Engineer: What is the target, and where does the binder sit?

Analyst: It is a DUF616 domain-containing protein from a viral metagenome, possibly just one domain of it. The binder, a nanobody, sits on a largely helical surface with neighboring loops. All structures here are computed rather than measured, and each outcome reflects how a structure prediction model scores that variant's interface.

Engineer: The target sequence is MDLAFYTYFYGSNNNPAFYIPEIPTLKYKCYYFTNNMNMFNLLKNSNWIPIFDNKPINENLIASCMDGKDIKVLPHKNDVLQSHSYLCYLDNKLIHIDIDFVERYINNYFIQQNYALLLRVHQFVHESVWNEFKESMLQERYRIQSDQYRQYIKSQLDNGLSETTPTHCTCNFIIRNMKHEKINSINETWYQHIQECGIQDQISFFFVKQIYESYIFPYTESQYKQHQNRQQYNMMSLINNVTRIVM

The starting nanobody is QVQLQESGGGLVQAGGSLRLSCAVSGSISNIVLMDWYRQAPGKQRELVASLIIDGYIIYADSVKGRFTITRDNAKNTVYLQMNSLKPEDTAVYYCHARERDDDDDYYYYDYWGQGTQVTVSS

Folding the sequences together gives this model.
């Protein structure tokens, strides 16, 4: 099938997210986007297809995270990604992707049904957007934008969207139907919401999902793994001895 | 096994004050946050206040400036000081604690108290 995988890293060598995981598979193309020349050169010695983006490196962690949101959320505007019928986005910390799961879900929910996006139900953050807000506050980078998140949430509630949902999703692994009639609208709406909300795109997706509910399938099966070992995040210390706690 | 014991609820007139306590007992090493939630009849449970172990504090907008969450310096015990109480604050208040697994940063344990009734009469 016409399926590709992609991830990104934008930022300096000192950014704690500076990391190259193993590729999801040798069966399909796996793209790694970066604005960091050192990362780009390291990727040449990996099985990833490195794509260099000339965006200036941003030393501010918030701004650096925002610089990559168009890669994550607007693949229909990306010259490399837009040619694929199906795309799988993954955070660069994800490993051991179950390719048979991805293929089966594309067949069942994109080909046999008319969904645009597949995302996993969050394992432990449920019901209220304020629970996602609370989880986000465990990390300093999200605390910086706490007032912005509160203002965004209130704006969405004032517009009549719900403070609670039966299903809340993680956004670290996203399967997209690029042929779906709504995919461009969903992507662009989410990108617009990210600009208002801030870098925690699980807060903005909480509301975007409500707008596009019938096109988004929230699945519960656990068919991929995250890094569950702090030492793998300490691989970033090969450059700068930076440690990051990942939720 | 962690157990949470709430106290301090009761009946109070509007404009009054109450102090809720949540005592955490058992083997406790990796608490990452402690919270107060409340649930009024016919409503969903809502976050009231959260205290993250590094000292960061979250308040719901409806209680900000009236409620204060604090902790005992020597223990994993939290208090909710509730001032200028309104009839809208009438609810069952639940203590919640989250503990991180010693060996795996991706696993958490959630503990809930039994709840304590707060009734604010007009």
């Amino acid at each position: 099938m016409d399926l590709a995988f992609y991830t990104y890293f934008y930022g300096s060598n000192n950014n704690p997210a500076f990391y190259i995981p193993e590729i999801p598979t040798l069966k399909y193309k796996c793209y790694y986007f970066t604005n960091n020349m050192n990362m780009f050169n390291l990727l040449k010695n990996s099985n990833w297809i490195p794509i260099f983006d000339n965006k200036p490196i941003n030393e501010n962690l918030i701004a650096s995270c925002m610089d990559g949101k168009d890669i994550k959320v607007l693949p229909h505007k990306n010259d490399v990604l837009q040619s694929h019928s199906y795309l799988c986005y993954l955070d660069n910390k994800l490993i051991h992707i179950d390719i048979d799961f991805v293929e089966r879900y594309i067949n069942n929910y994109f080909i046999q049904q008319n969904y645009a996006l597949l995302l996993r139900v969050h394992q432990f953050v449920h019901e209220s957007v304020w629970n996602e807000f609370k989880e986000s506050m465990l990390q300093e980078r999200y605390r910086i934008q706490s007032d912005q998140y509160r203002q965004y949430i209130k704006s969405q509630l004032d517009n009549g969207l719900s403070e609670t949902t039966p299903t809340h999703c993680t956004c670290n692994f996203i399967i997209r139907n690029m042929k779906h009639e709504k995919i461009n609208s969903i992507n662009e709406t989410w990108y617009q919401h990210i600009q208002e909300c801030g870098i925690q795109d699980q807060i903005s997706f909480f509301f975007v999902k409500q707008i596009y509910e019938s096109y988004i399938f929230p699945y519960t099966e656990s068919q991929y793994k995250q890094h569950q070992n702090r030492q793998q995040y300490n691989m970033m210390s090969l450059i700068n001895n930076v440690t990051r706690i990942v939720m | 096994q962690v157990q949470l014991q709430e106290s301090g609820g009761g009946l109070v007139q509007a404009g009054g004050s109450l102090r809720l306590s949540c005592a955490v007992s058992g083997s406790i090493s990796n608490i990452v946050l402690m919270d107060w939630y409340r649930q009024a009849p016919g409503k969903q449970r809502e976050l009231v206040a959260s205290l993250i172990i590094d000292g960061y504090i979250i308040y719901a907008d409806s209680v900000k400036g009236r409620f204060t969450i604090t902790r005992d310096n020597a223990k994993n015990t939290v208090y909710l000081q509730m001032n200028s109480l309104k009839p809208e604050d009438t609810a069952v208040y639940y203590c919640h604690a989250r503990e991180r697994d010693d060996d795996d940063d991706y696993y958490y344990y959630d503990y809930w108290g039994q709840g304590t009734q707060v009734t604010v009469s007009s």

Residues are numbered sequentially along each chain, without an antibody scheme. Each trial changes the parent, the best design so far. What happens with isoleucine 52 to tryptophan, in CDR2?

Analyst: The modelled interface deteriorates sharply. Ile52 rests against the target's Met137 and Leu138, whereas the tryptophan variant cannot be placed reliably. The large double ring probably does not fit there.

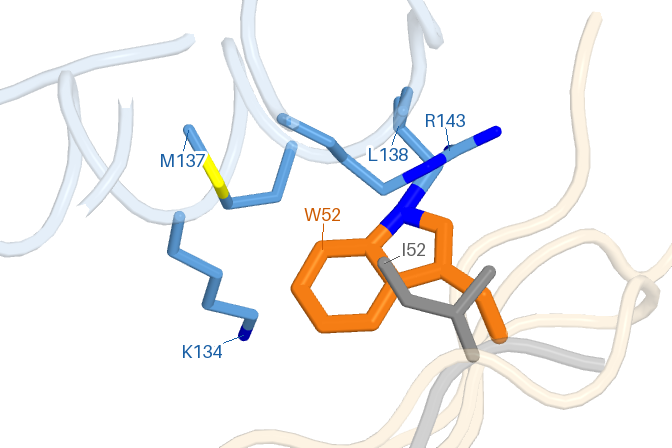
Isoleucine 52 to tryptophan near Met137 and Leu138, with the old side chain gray, the new one orange and target residues blue. Only one of the repeated predictions is pictured each time, with dashes for its possible hydrogen bonds; the description keeps to bonds found in a majority of the models.

Engineer: And tyrosine 56 to phenylalanine in CDR2, with histidine 96 to tyrosine in CDR3?

Analyst: The pair ranks lower. Phe56 keeps the tyrosine's contacts with the target's Met137 and Arg143, while position 96 gives up a faint touch on target Lys134. The binder moves, gaining a contact through Tyr107 but losing hydrogen bonds to the target's Asn131 and Thr164. Either change could be responsible.

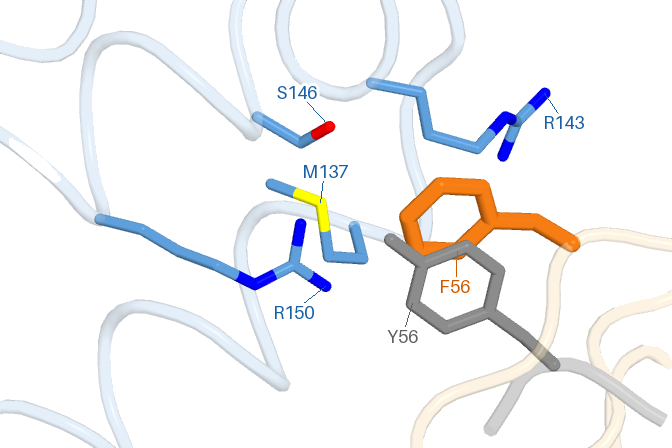
Tyrosine 56 to phenylalanine, beside target Met137 and Arg143.

Engineer: What about aspartate 35 to tyrosine, in CDR1?

Analyst: It is computed to be highly unfavorable. Asp35 forms a salt bridge with the target's Lys134, and with tyrosine no dependable arrangement emerges. Replacing a small acid with a bulky neutral ring removes the charge pairing and may also crowd the lysine.

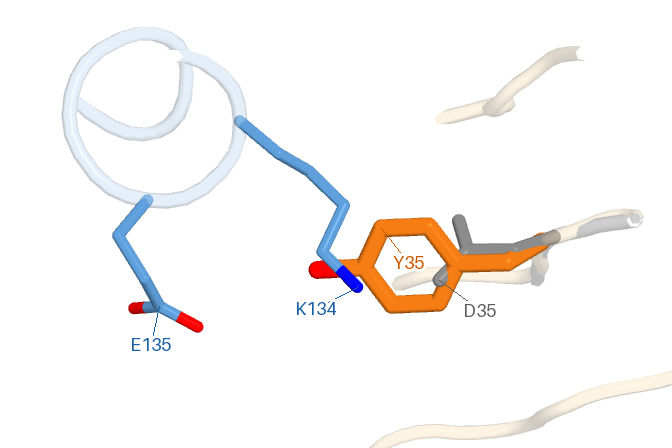
Aspartate 35 to tyrosine, laid onto the parent's pose near target Lys134 and Glu135.

Engineer: How does tyrosine 56 to alanine fare?

Analyst: It is far inferior by the score. The ring lies against the target's Met137 and Arg143, and without it the model finds no convincing complex. Aromatic faces suit both methionine sulfur and arginine's flat charged group, and a methyl presumably cannot replace that surface.

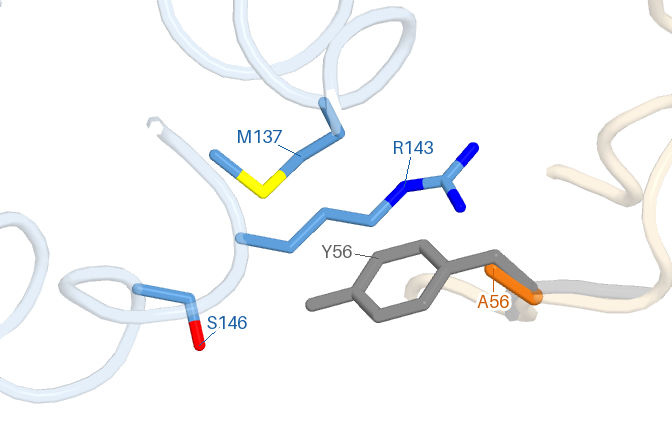
Tyrosine 56 to alanine, overlaid on the parent's pose with target Met137 and Arg143.

Engineer: Take leucine 33 to methionine in CDR1, plus tyrosine 107 to phenylalanine in CDR3.

Analyst: Together they rank lower. Met33 meets the target's Lys134 and Leu138 just as leucine does, and neither ring at 107 makes lasting contact. The binder shifts and its Val32 reaches Leu138, so the contacts do not explain the decline.

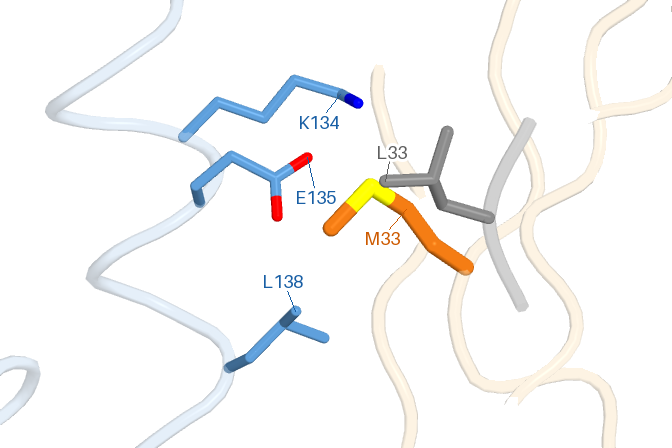
Leucine 33 to methionine, near target Lys134, Glu135 and Leu138.

Engineer: What does tyrosine 106 to leucine do, in CDR3?

Analyst: The modelled interface deteriorates. Tyr106 leans on the target's His227, but after the binder moves, leucine only grazes the target's Gln123 and Phe124. The shorter side chain seems a poorer partner for the histidine ring.

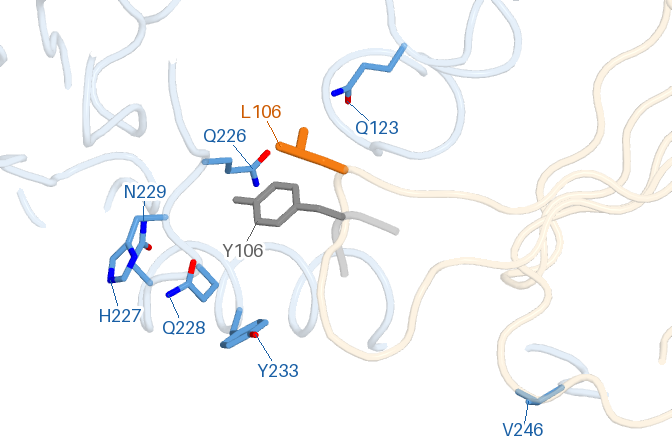
Tyrosine 106 to leucine, with target residues including Gln123 and His227.

Engineer: And tyrosine 56 to glutamate?

Analyst: That ranks much lower. The ring's contacts with the target's Met137 and Arg143 give way to an uncertain placement. An acid could in principle pair with the arginine, but apparently that cannot make up for the lost aromatic surface.

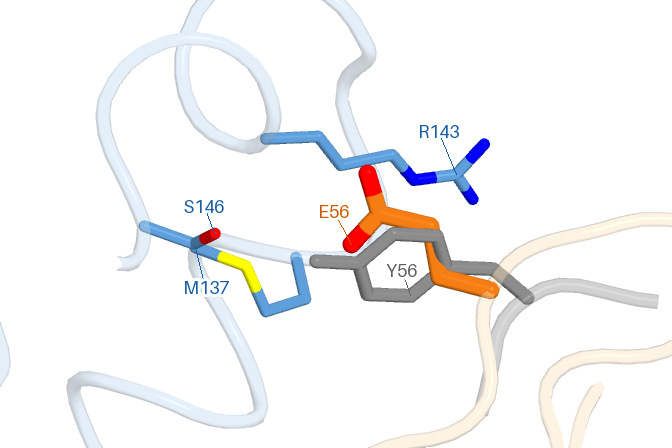
Tyrosine 56 to glutamate, set on the parent's pose beside target Met137 and Arg143.

Engineer: What comes of isoleucine 58 to phenylalanine in CDR2, with tyrosine 106 to glutamate?

Analyst: The combination is computed to be strongly unfavorable. Position 58 leaves the target's Lys134 and Met137 for its Trp130, Phe133 and Arg150. Position 106 trades target His227 for a salt bridge with Arg230, and the displaced binder's Gln44 loses target Thr164. The new contacts look attractive but may not offset the old ones, and neither change can be blamed alone.

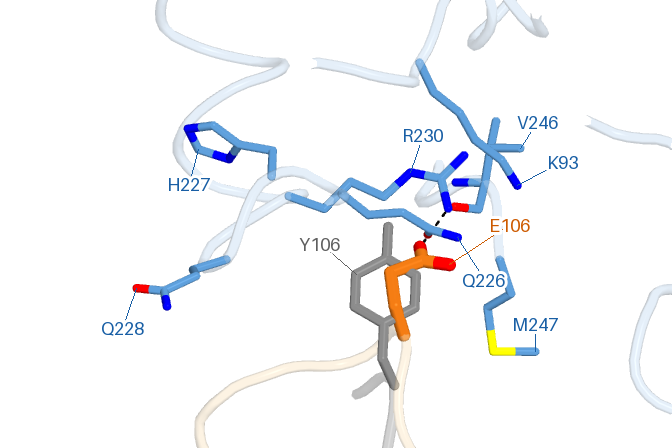
Tyrosine 106 to glutamate, with target residues including His227 and Arg230.

Engineer: How about tyrosine 59 to phenylalanine in CDR2, and tyrosine 108 to asparagine in CDR3?

Analyst: This variant is inferior by the score. Position 59 loses its backbone hydrogen bond to the target's Arg150, while Asn108 still touches target Phe124 and the binder's Arg100 gains a salt bridge to target Glu135. Phenylalanine has the same backbone as tyrosine, so the lost bond probably reflects the accompanying movement of the binder.

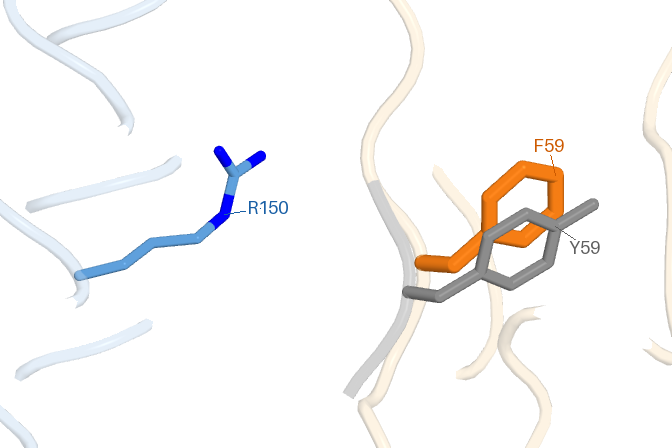
Tyrosine 59 to phenylalanine, near target Arg150.

Engineer: What happens with isoleucine 52 to leucine?

Analyst: The modelled interface improves, and this becomes the parent. Leucine touches the same target residues, Met137 and Leu138, with the binder seated a little differently. The contacts alone do not explain the gain, though branching farther from the backbone may fit this hydrophobic patch more comfortably.

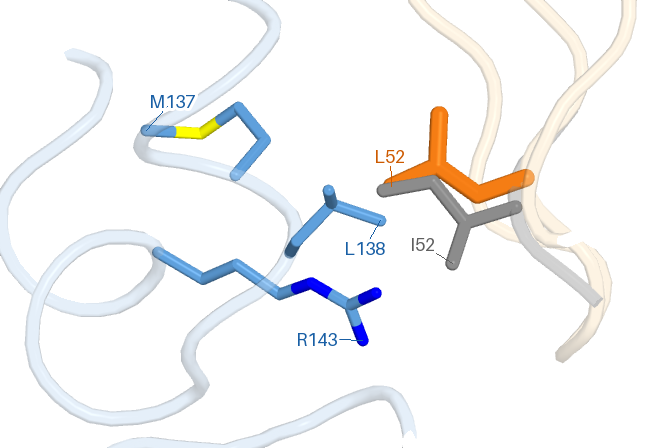
Isoleucine 52 to leucine, beside target Met137 and Leu138.

Engineer: And tyrosine 56 to lysine, with tyrosine 106 to valine?

Analyst: They rank far below the parent. In this parent, Tyr106 lies against the target's Gln226 and Tyr233 and hydrogen bonds to the Gln226 backbone, while Tyr56 still covers target Met137 and Arg143. The variant has no trustworthy placement. Lysine may be repelled by Arg143, but losing either ring could also matter.

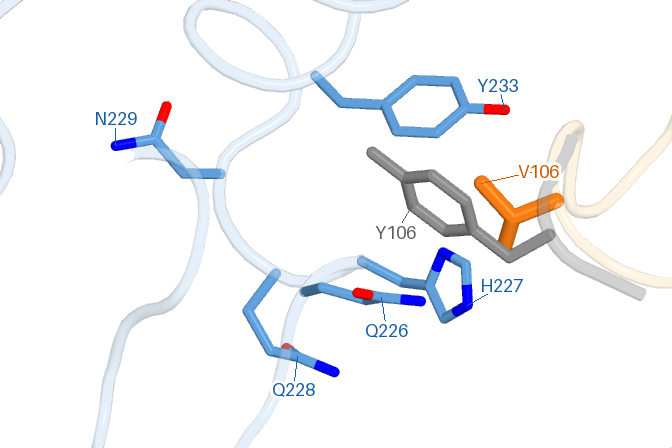
Tyrosine 106 to valine, laid onto the parent's pose near target Gln226 and Tyr233.

Engineer: What about tyrosine 56 to leucine, with tyrosine 106 to alanine?

Analyst: The modelled interface deteriorates severely. Both tyrosines lose their rings, and the model cannot settle on a complex. Leucine keeps a hydrophobic group for the target's Met137 but offers no flat face to Arg143. That fits a need for an aromatic at 56, although the alanine clouds the inference.

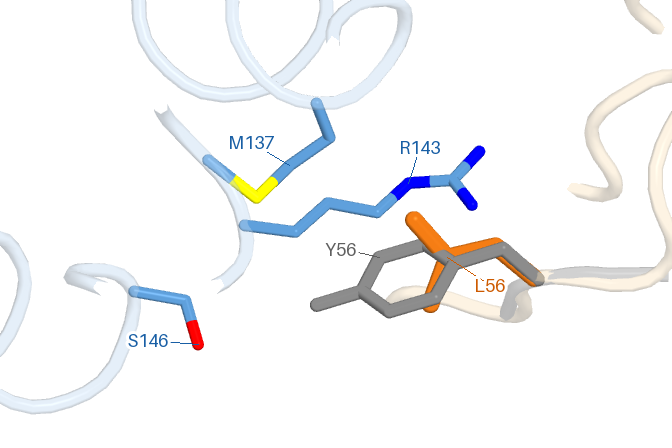
Tyrosine 56 to leucine, overlaid on the parent's pose with target Met137 and Arg143.

Engineer: Consider leucine 52 to tryptophan, with arginine 100 to threonine in CDR3.

Analyst: That is far inferior by the score. Leu52 sits against the target's Met137 and Leu138, Arg100 has no persistent partner, and the variant's position is unresolved. Tryptophan is the likelier cause, since alone it has the same effect on the starting design.

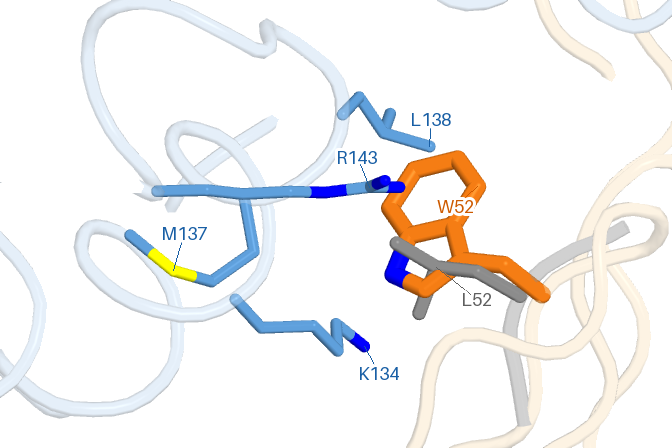
Leucine 52 to tryptophan, set on the parent's pose near target Met137 and Leu138.

Engineer: How does leucine 52 to arginine fare?

Analyst: It is computed to be very unfavorable. Leucine's fit against the target's Met137 and Leu138 is replaced by no reliable arrangement. A long, charged side chain probably suits this greasy patch poorly, especially with target Arg143 nearby.

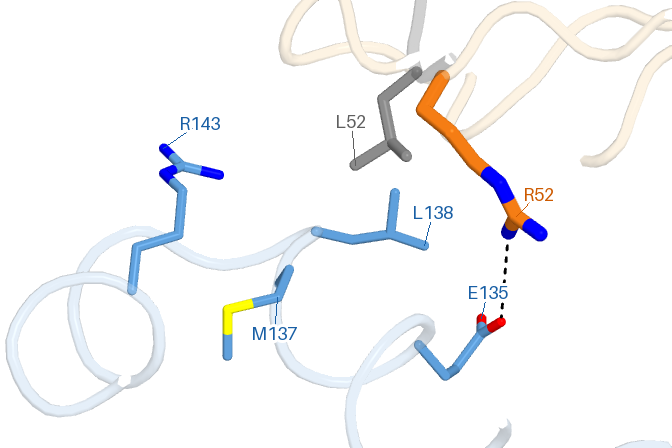
Leucine 52 to arginine, with target Glu135, Met137, Leu138 and Arg143.

Engineer: And leucine 33 to phenylalanine with methionine 34 to leucine, both in CDR1?

Analyst: The pair is superior by the score and is carried forward. In the parent, Leu33 touches only the target's Lys134. As the binder adjusts, Phe33 spans Lys134, Glu135 and Leu138, while position 34 stays out of steady contact. The broader ring plausibly covers more of the helix, but an indirect contribution from Leu34 cannot be excluded.

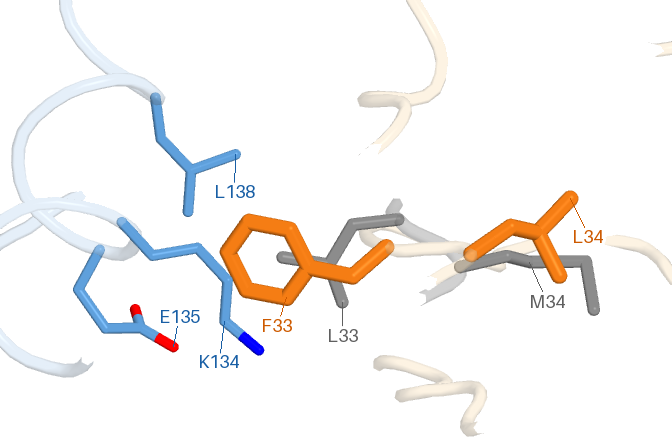
Leucine 33 to phenylalanine and methionine 34 to leucine, near target Lys134, Glu135 and Leu138.

Engineer: What does serine 50 to arginine do, in CDR2?

Analyst: It ranks much lower. Ser50 nestles against the target's Lys134, whereas with arginine the binder adopts another orientation and this residue merely brushes target Leu138. Both bulk and positive charge would be expected to conflict with that lysine.

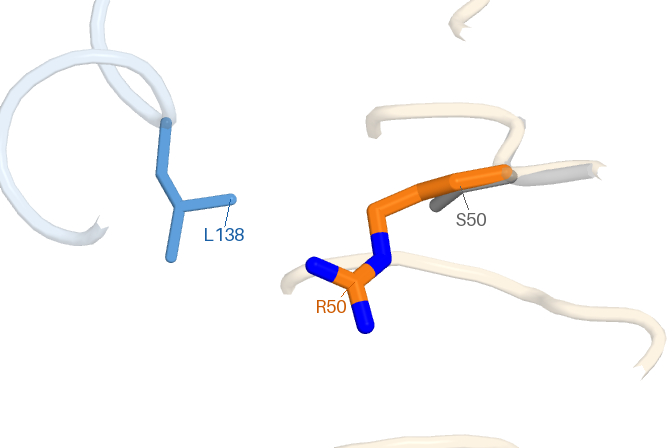
Serine 50 to arginine near target Leu138, with the old binder laid onto the new pose.

Engineer: What about isoleucine 28 to threonine in CDR1, with arginine 98 to serine in CDR3?

Analyst: The modelled interface improves, so both changes are kept. Position 28 makes no lasting contact either way. Arg98 lies against the target's Phe124, hydrogen bonds to its backbone and pairs with target Glu135, while serine only skims target Lys134. The binder shifts, and its Arg100 takes over the Glu135 salt bridge. That handover may compensate for losing Arg98, but it does not clearly explain the gain, and neither change is tested alone.

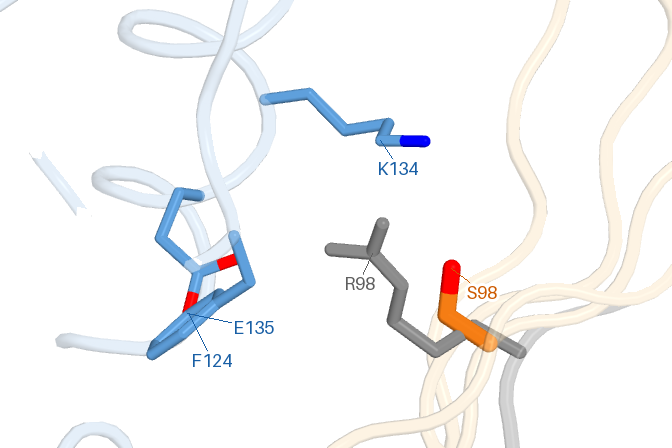
Arginine 98 to serine, near target Phe124, Lys134 and Glu135.

Engineer: Which design is best overall?

Analyst: That last one, carrying Thr28, Phe33, Leu34, Leu52 and Ser98. It ranks far above the start, with a confidently predicted interface, though real binding remains unknown.

Its sequence is QVQLQESGGGLVQAGGSLRLSCAVSGSTSNIVFLDWYRQAPGKQRELVASLLIDGYIIYADSVKGRFTITRDNAKNTVYLQMNSLKPEDTAVYYCHASERDDDDDYYYYDYWGQGTQVTVSS

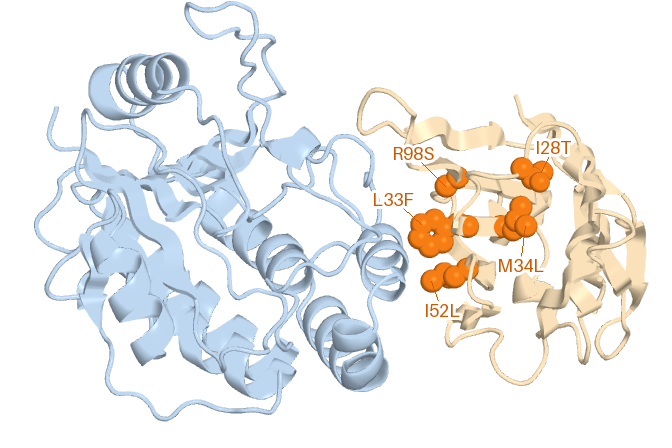
The final complex, with the target pale blue, the binder pale orange and side chains that differ from the start as orange spheres.

Engineer: So what does this target want from a binder?

Analyst: The predictions favor a close fit around the target's Lys134, with an acid at binder position 35 and a small residue at 50. Phenylalanine at 33, tested only alongside Leu34, covers the adjoining helix. For the target's Met137 and Leu138, they favor a medium aliphatic side chain at 52, leucine over isoleucine. Between target Met137 and Arg143 they favor an aromatic at 56, with tyrosine the best-supported choice. Binder Ile58 lies beside these, and Tyr106 is worth keeping, since no variant replacing it ranks higher.

Around that core, binder Arg100 pairs with target Glu135, and binder Tyr108 contacts target Gln123 and Phe124. The binder's Tyr37, Asp54 and Asp61 make polar links to the target's Asn131, Arg143 and Arg150 respectively, though no trial tests them. The predictions argue against bulk or positive charge crowding Lys134 from positions 35 and 50, against tryptophan or arginine at 52, and against removing the ring at 56.